The surface this nanobody covered was made of helices, a strand beside them and a short loop, with nonpolar side chains lying close to a cluster of acidic ones. It belonged to the Hsp33 family molecular chaperone HslO from Lactobacillales, and the sequence used may represent just one domain.

Target: ILEKMPVQFKCDCSKEKFATALIAVGIDELNAMIDEDQGAEAVCQFCNNKYHYSEEELIELRDEAIRNTKQK

Starting nanobody: DVQLQASGGGSVQAGGSLRLSCVASQNLPDFINMGWYRQVPGSQRERVALIDDLMMNYAGSVEGRFTISRDNAKNSIYLQMNNLKPEDSAVYYCRAESDRYYWGQGTQVTVSS

In silico complex, binder last:
């Protein structure tokens, strides 16, 4: 009989999932993050892990958001 | 139709705290995201904090001082505002996104130096 149990809660969050969520935030908010903060942090609401996005990464996400608008 | 009711605004001295609440007329997971925005007269509304099923995001100017949260059982989101500064004075709006943006009525926050 094992008394050992996992003591860590494992969240399946990832930088890629939060990148998709940031794109959905929209162009105006992404531009604000780029211009004002030169970066952004996504904080997982379950485990509070923080994922940092550089200015360059935000520019790529903003451009993806723009492409999504033009395809509509 | 979606309705959002914001409350909790008021006047405090600098360094003080306030907690805003926003109650939605439908289940929160039905929204793509919710959040708090603020507006000073003569300026555009600016994002303060966003929350969805996965993450929270904060404007740099409030990071470390403000905390957004949600309680799905009460159909509510909250904004805990600590270490308030005069530049935080604004009308605060709750927003929800689904098929379009839905806005609550503003609640005034005034921080005296």

Residues are numbered sequentially along each chain, not by an antibody scheme. All structures and binding effects here were predicted, and none was measured. Each round edited the best design so far, the incumbent, and was compared with it.

## Round 1: position 53

The first edit was D to V at position 53, in CDR2, where the aspartate had a backbone hydrogen bond to the target's Q45. The predicted effect was negative, and the starting design stayed. The complex could not be modelled reliably, leaving no contacts to interpret. Valine branches close to the backbone and may have been awkward in this loop.

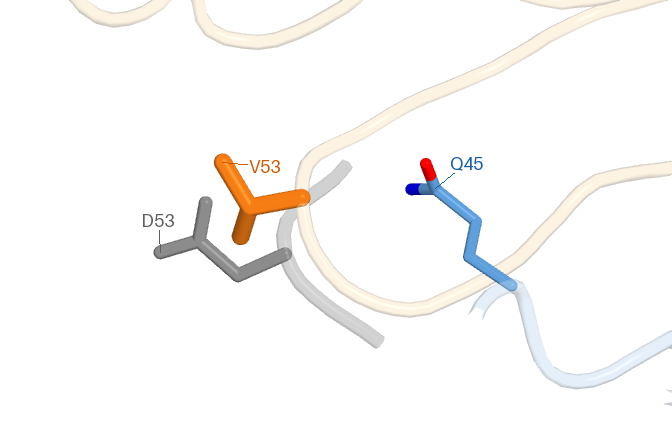
D to V at position 53 near the target's Q45, with the old side chain in gray, the new one in orange and target residues in blue. Dashes in these pictures mark polar contacts in a single prediction; the text goes by what most predictions agree on, which may be fewer bonds.

## Round 2: position 53

The same aspartate, with its backbone bond to the target's Q45, was edited from D to P at position 53. This had a negative predicted effect and was dropped. Again no trustworthy binding arrangement emerged. Proline restricts backbone angles and lacks an amide hydrogen, either of which could have disturbed the loop.

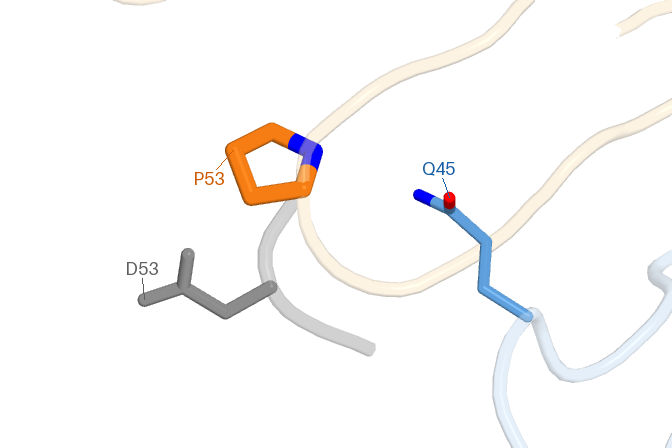
D to P at position 53, shown with the target's Q45.

## Round 3: position 50

Next came L to V at position 50, a CDR2 leucine that rested against the target's V25. The predicted effect was negative, so leucine remained. The placement of the binder was too uncertain to explain the result, though the shorter valine may have struggled to reach V25.

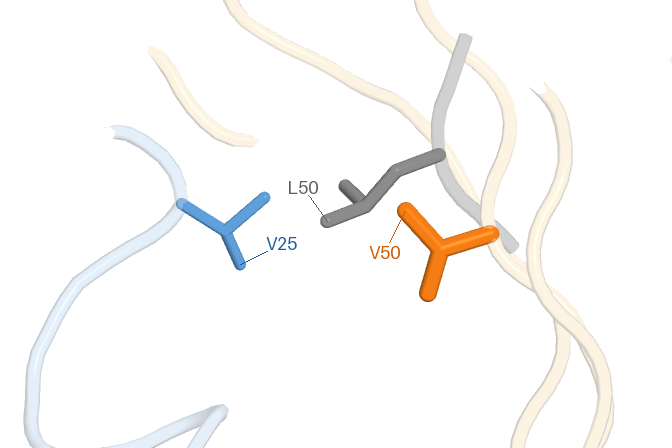
L to V at position 50, beside the target's V25.

## Round 4: position 33

In CDR1, the edit N to F at position 33 replaced an asparagine that only grazed the target's A24. The predicted effect was large and positive, making this the new incumbent. Phenylalanine lay against the target's A21 and V25. Its broad ring probably covered this nonpolar helix face in a way that a small polar amide could not.

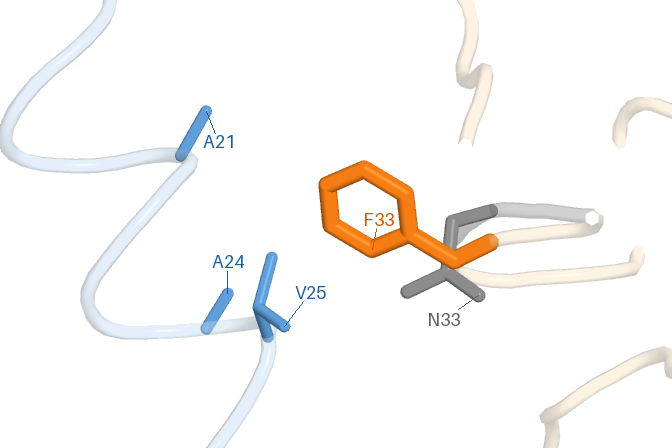
N to F at position 33, with the target's A21, A24 and V25.

## Round 5: position 55

The edit M to L at position 55 concerned a CDR2 methionine nestled among the target's F18, A21, L22 and A42. The predicted effect was neutral, and methionine was kept. Leucine touched the same residues, suggesting that this pocket accepted another aliphatic side chain of similar size.

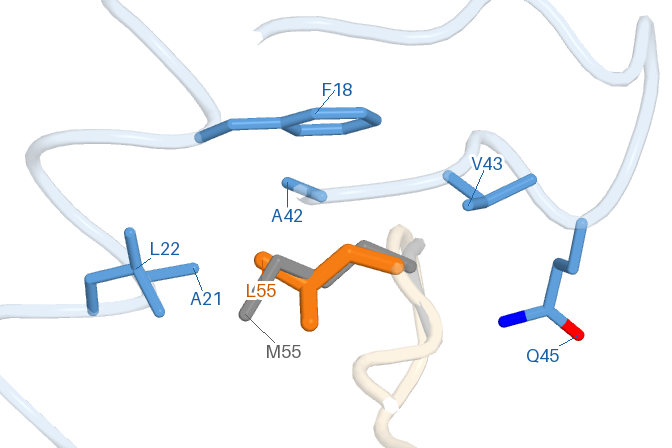
M to L at position 55, among the target's F18, A21, L22, A42, V43 and Q45.

## Round 6: positions 53 and 54

Two CDR2 edits came together: D to S at position 53 and L to A at position 54. Both old residues had backbone hydrogen bonds to the target's Q45, and the leucine also touched its F18. The pair had a positive predicted effect, and both were carried forward.

Serine and alanine preserved those interactions, so the contacts did not explain the gain. Less bulk, or less negative charge near an acidic target, might have helped, but neither edit could be credited separately.

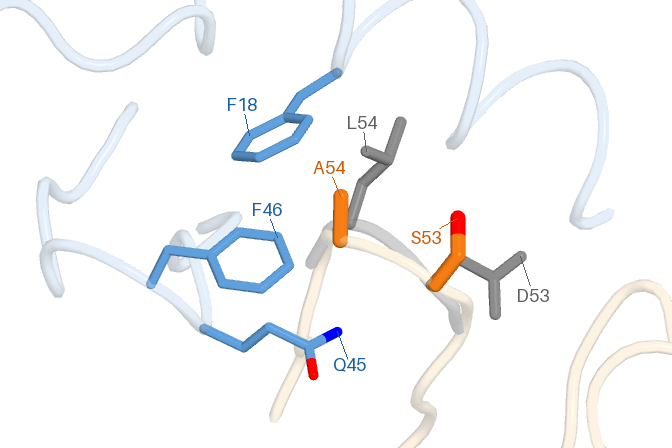
D to S at position 53 and L to A at position 54, with the target's F18, Q45 and F46.

## Round 7: position 95

In CDR3, R to K at position 95 altered an arginine that formed a salt bridge with the target's E29. The predicted effect was positive, and lysine joined the incumbent.

The bridge survived while its surroundings shifted. The binder's F33 left the target's A21 and A24 for E29, and the binder's I32 picked up A24. The binder's R47 traded a salt bridge with E29 for one with the target's E36. The slimmer lysine may have allowed a better distribution of side chains around E29.

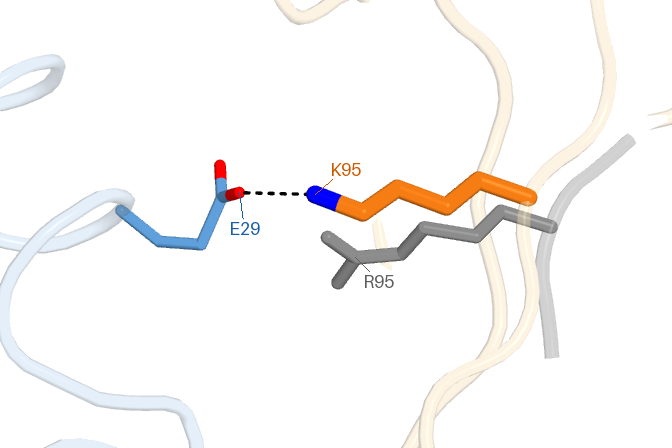
R to K at position 95, facing the target's E29.

## Round 8: position 52

The edit D to A at position 52 removed a CDR2 aspartate with a backbone hydrogen bond to the target's Q45. Its predicted effect was positive, and it was retained.

Alanine lost that bond and only brushed the target's V25. However, the binder's L50 gained contact with V25 and its A54 settled against the target's F18 and F46, while its Y37 stopped leaning on E29. Removing a charge beside nonpolar surface plausibly let the loop sit more snugly.

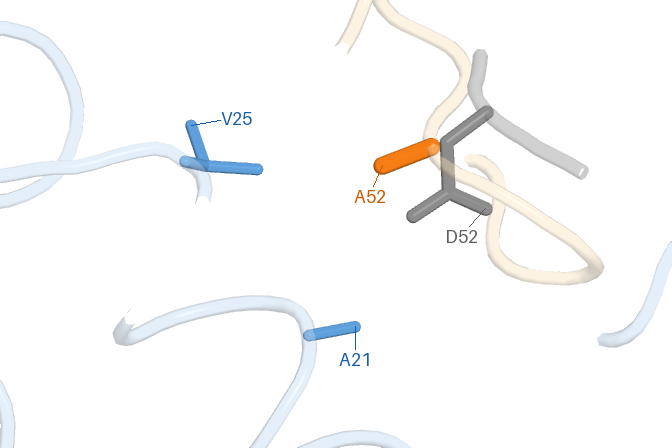
D to A at position 52, near the target's A21 and V25.

## Round 9: positions 57 and 101

This round combined N to G at position 57 with Y to R at position 101. The CDR2 asparagine touched the target's M33 and hydrogen-bonded to the backbone of E41. The CDR3 tyrosine lay against the target's D28 and hydrogen-bonded to D28 and E29. Together the edits had a negative predicted effect, and neither was kept.

Arginine formed a salt bridge with D28, but glycine scarcely reached E41, and the binder's L50 lost contact with E29. The new bridge apparently did not repay the losses, although the blame could not be divided.

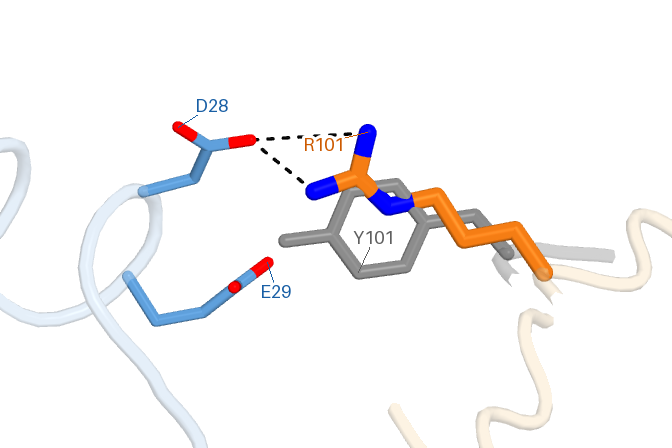
Y to R at position 101, with the target's D28 and E29.

## Round 10: position 33

The edit F to Y at position 33 added a hydroxyl to the ring lying against the target's V25 and E29. The predicted effect was negligible, so phenylalanine stayed. Tyrosine held on to V25 and hydrogen-bonded to E29, while the binder's Y37 replaced L50 in pressing against E29. The new bond may only have offset the cost of taking polar groups out of water.

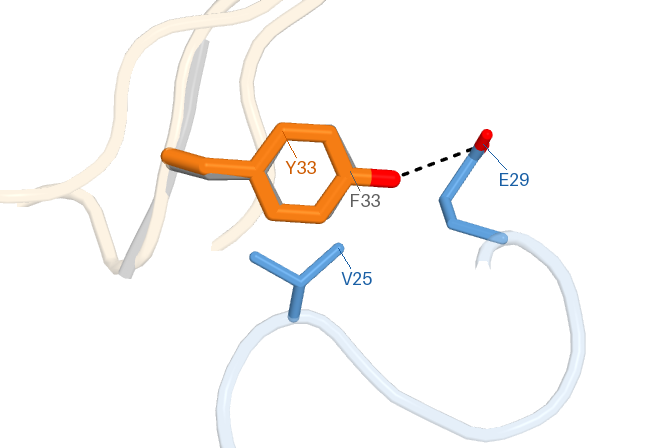
F to Y at position 33, beside the target's V25 and E29.

## Round 11: position 53

With S to G at position 53, the side chain was removed from a residue whose link to the target was a backbone hydrogen bond with Q45. The predicted effect was neutral, and the incumbent stood. Glycine made the same bond, suggesting that the serine side chain contributed little.

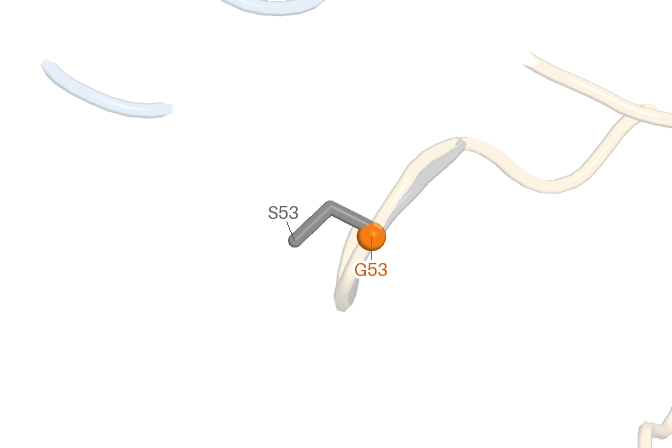
S to G at position 53, with no target residue close enough to be drawn.

## Round 12: position 55

The methionine among the target's F18, A21, L22 and A42 was edited from M to W at position 55. A large negative predicted effect ruled this out. Tryptophan kept F18, L22 and A42 but lost A21. The binder's L50 also came away from the target's V25 and E29, and its N57 from M33. The bulky rings probably overfilled the pocket and levered their neighbours off the surface.

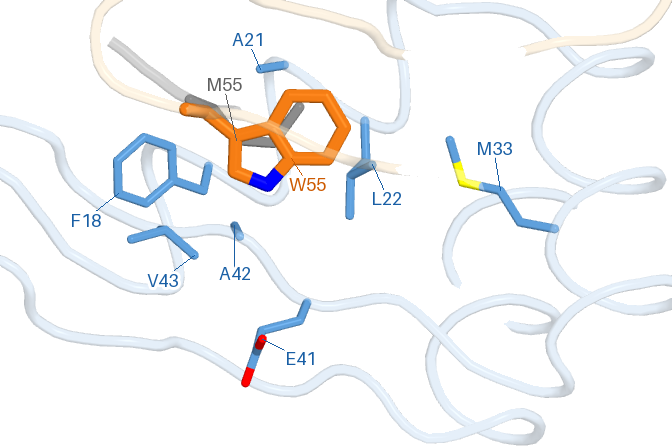
M to W at position 55, among the target's F18, A21, L22, M33, E41, A42 and V43.

## Round 13: position 53

The edit S to A at position 53 took the hydroxyl off the serine with the backbone bond to the target's Q45. There was no appreciable predicted effect, and serine remained. The bond persisted. Serine, glycine and alanine thus seemed interchangeable, whereas valine and proline had fared poorly in the starting design, perhaps because they constrained the backbone.

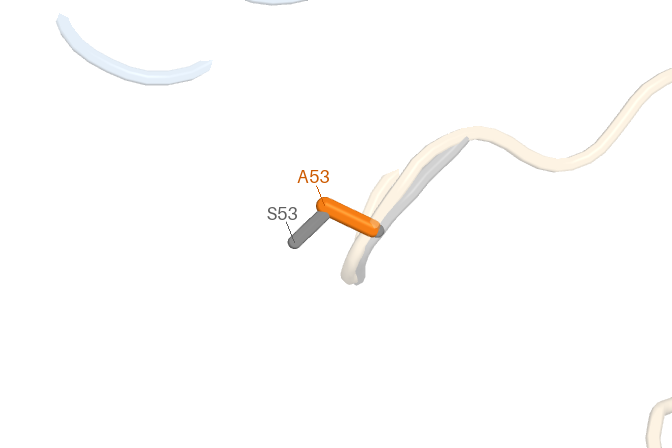
S to A at position 53, with no target residue near enough to appear.

## Round 14: position 33

Another CDR1 edit, F to I at position 33, replaced the ring touching the target's V25 and E29. The predicted effect was negative, and the edit was discarded.

Isoleucine reached only V25. The binder's Y37 and R47 gained interactions with E29, but its I32 lost the target's A24, L50 lost E29, and Y101 lost its hydrogen bond to D28. Being nonpolar was apparently not enough here, and the reach of an aromatic ring seemed to matter.

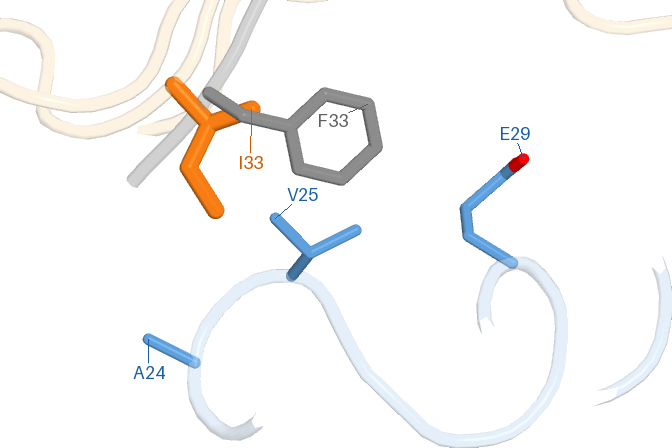
F to I at position 33, with the target's A24, V25 and E29.

## Round 15: position 54

The edit A to E at position 54 put a charge where alanine touched the target's F18 and F46 and paired with the backbone of Q45. The predicted effect came out neutral, leaving alanine in place. Glutamate maintained these contacts despite approaching the similarly charged D12 of the target. Its carboxylate may have stayed exposed enough for water to soften the repulsion.

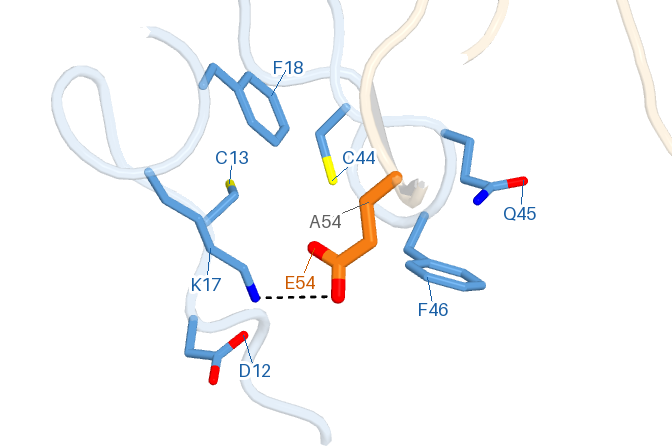
A to E at position 54, with the target's D12, C13, K17, F18, C44, Q45 and F46.

## Round 16: position 51

In CDR2, I to N at position 51 changed an isoleucine that had only marginal contact with the target's Q45. With a neutral predicted effect, it was not adopted. Asparagine was just as peripheral, and although the binder's L50 slipped off the target's V25, position 51 appeared to matter little to the interface.

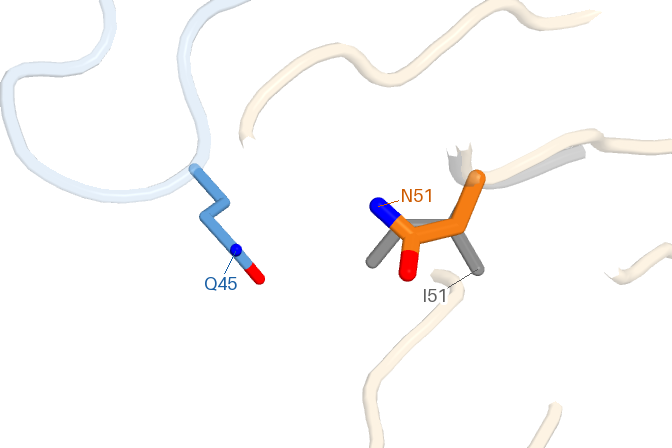
I to N at position 51, near the target's Q45.

## Round 17: positions 54 and 55

Here A to L at position 54 accompanied M to F at position 55. The alanine touched the target's F18 and F46 and bonded to the Q45 backbone, while the methionine sat among F18, A21, L22 and A42. The predicted effect was strongly negative, and both edits were dropped.

Leucine exchanged F46 for the target's C44, and phenylalanine kept the pocket contacts. Further away, the binder's F33 shifted from E29 to A24, I32 lost A24 and L50 lost V25, while Y37 and R47 gained interactions with E29. Crowding in the pocket would fit the tryptophan result, but the leucine could also have contributed.

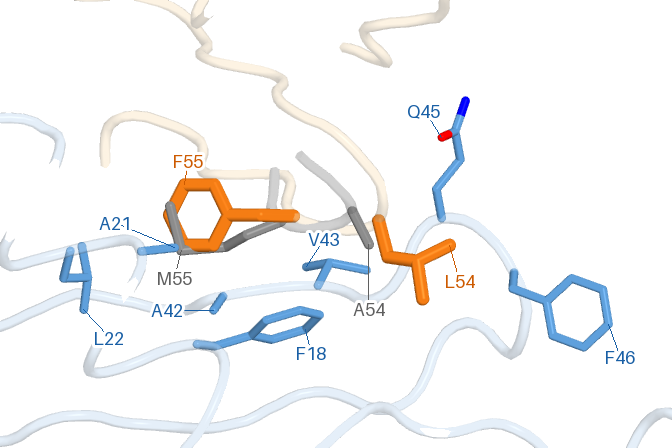
A to L at position 54 and M to F at position 55, with the target's F18, A21, L22, A42, V43, Q45 and F46.

## Round 18: positions 33 and 101

The edits were F to V at position 33 and Y to W at position 101. The phenylalanine covered the target's V25 and E29, and the tyrosine lay against D28 and hydrogen-bonded to D28 and E29. Their joint predicted effect was negative, so the incumbent held.

Valine touched only V25, and tryptophan merely skimmed that residue, making neither hydrogen bond. The binder's I32 and L50 lost A24 and V25 respectively, though Y37 gained contact with E29. Either edit could have been responsible, since each gave up interactions with the acidic patch.

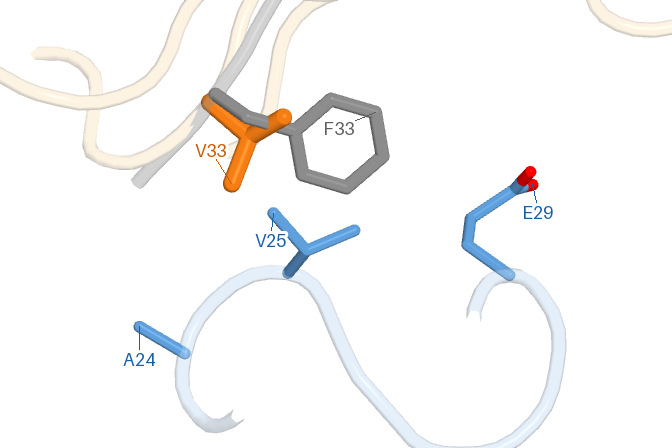
F to V at position 33, with the target's A24, V25 and E29.

## Round 19: position 54

The edit A to P at position 54 replaced the alanine that touched the target's F18 and F46 and paired with the Q45 backbone. The predicted effect was essentially nil, and alanine stayed. Proline kept these interactions and also leaned on Q45, to which the binder's S53 gained a hydrogen bond. The backbone here probably already had a shape that proline could adopt.

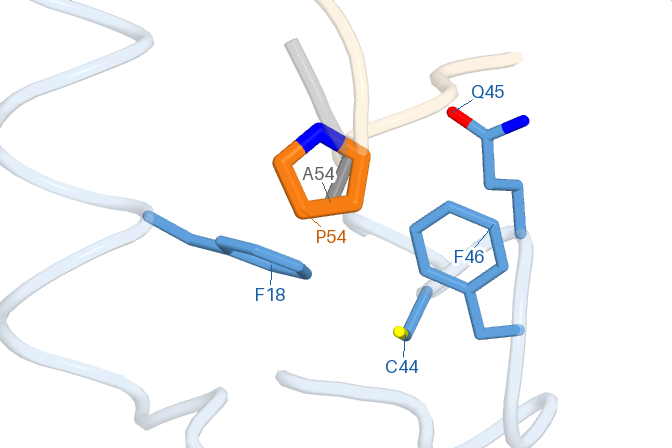
A to P at position 54, with the target's F18, C44, Q45 and F46.

## The resulting design

The overall best was the incumbent from round 8. It carried N to F at position 33, D to A at position 52, D to S at position 53, L to A at position 54 and R to K at position 95. Their combined predicted effect was large and positive, and the interface was modelled with confidence.

Final nanobody: DVQLQASGGGSVQAGGSLRLSCVASQNLPDFIFMGWYRQVPGSQRERVALIASAMMNYAGSVEGRFTISRDNAKNSIYLQMNNLKPEDSAVYYCKAESDRYYWGQGTQVTVSS

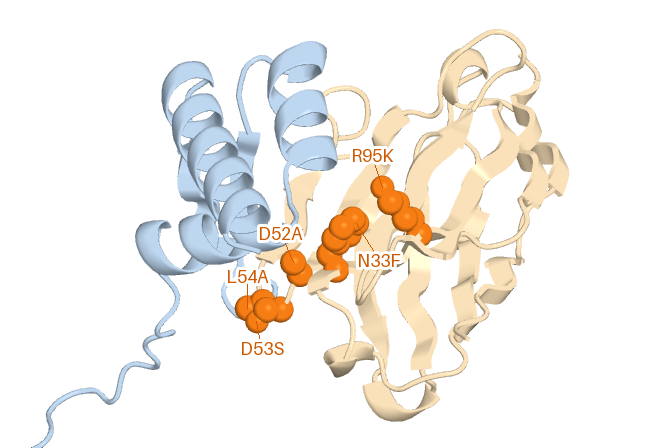
The whole final complex, with the target in pale blue, the binder in pale orange and side chains that differ from the start as orange spheres.

## What this target wants

On the nonpolar helix surface, the predictions favored an aromatic residue, F or Y, at binder position 33 and leucine at position 50, both against the target's V25. The pocket formed by the target's F18, A21, L22 and A42 suited M or L at binder position 55.

Along the strand and loop, the models relied on backbone hydrogen bonds from binder positions 53, 54 and 56 to the target's Q45 and V43, with the binder's N57 bonding to the backbone of E41. They favored alanine over aspartate at position 52 and a small residue at 53, while position 54 accepted A, E or P.

At the acidic patch, the predictions preferred lysine to arginine at binder position 95, opposite the target's E29. The binder's Y101 hydrogen-bonded to D28 and E29 and seemed worth keeping, though, like N57, it was only changed in paired edits. The unedited framework residues Y37 and R47 also engaged the target's acidic side chains.

The predictions argued against tryptophan and possibly phenylalanine at position 55, isoleucine or asparagine at 33, valine at 50, and valine or proline at 53.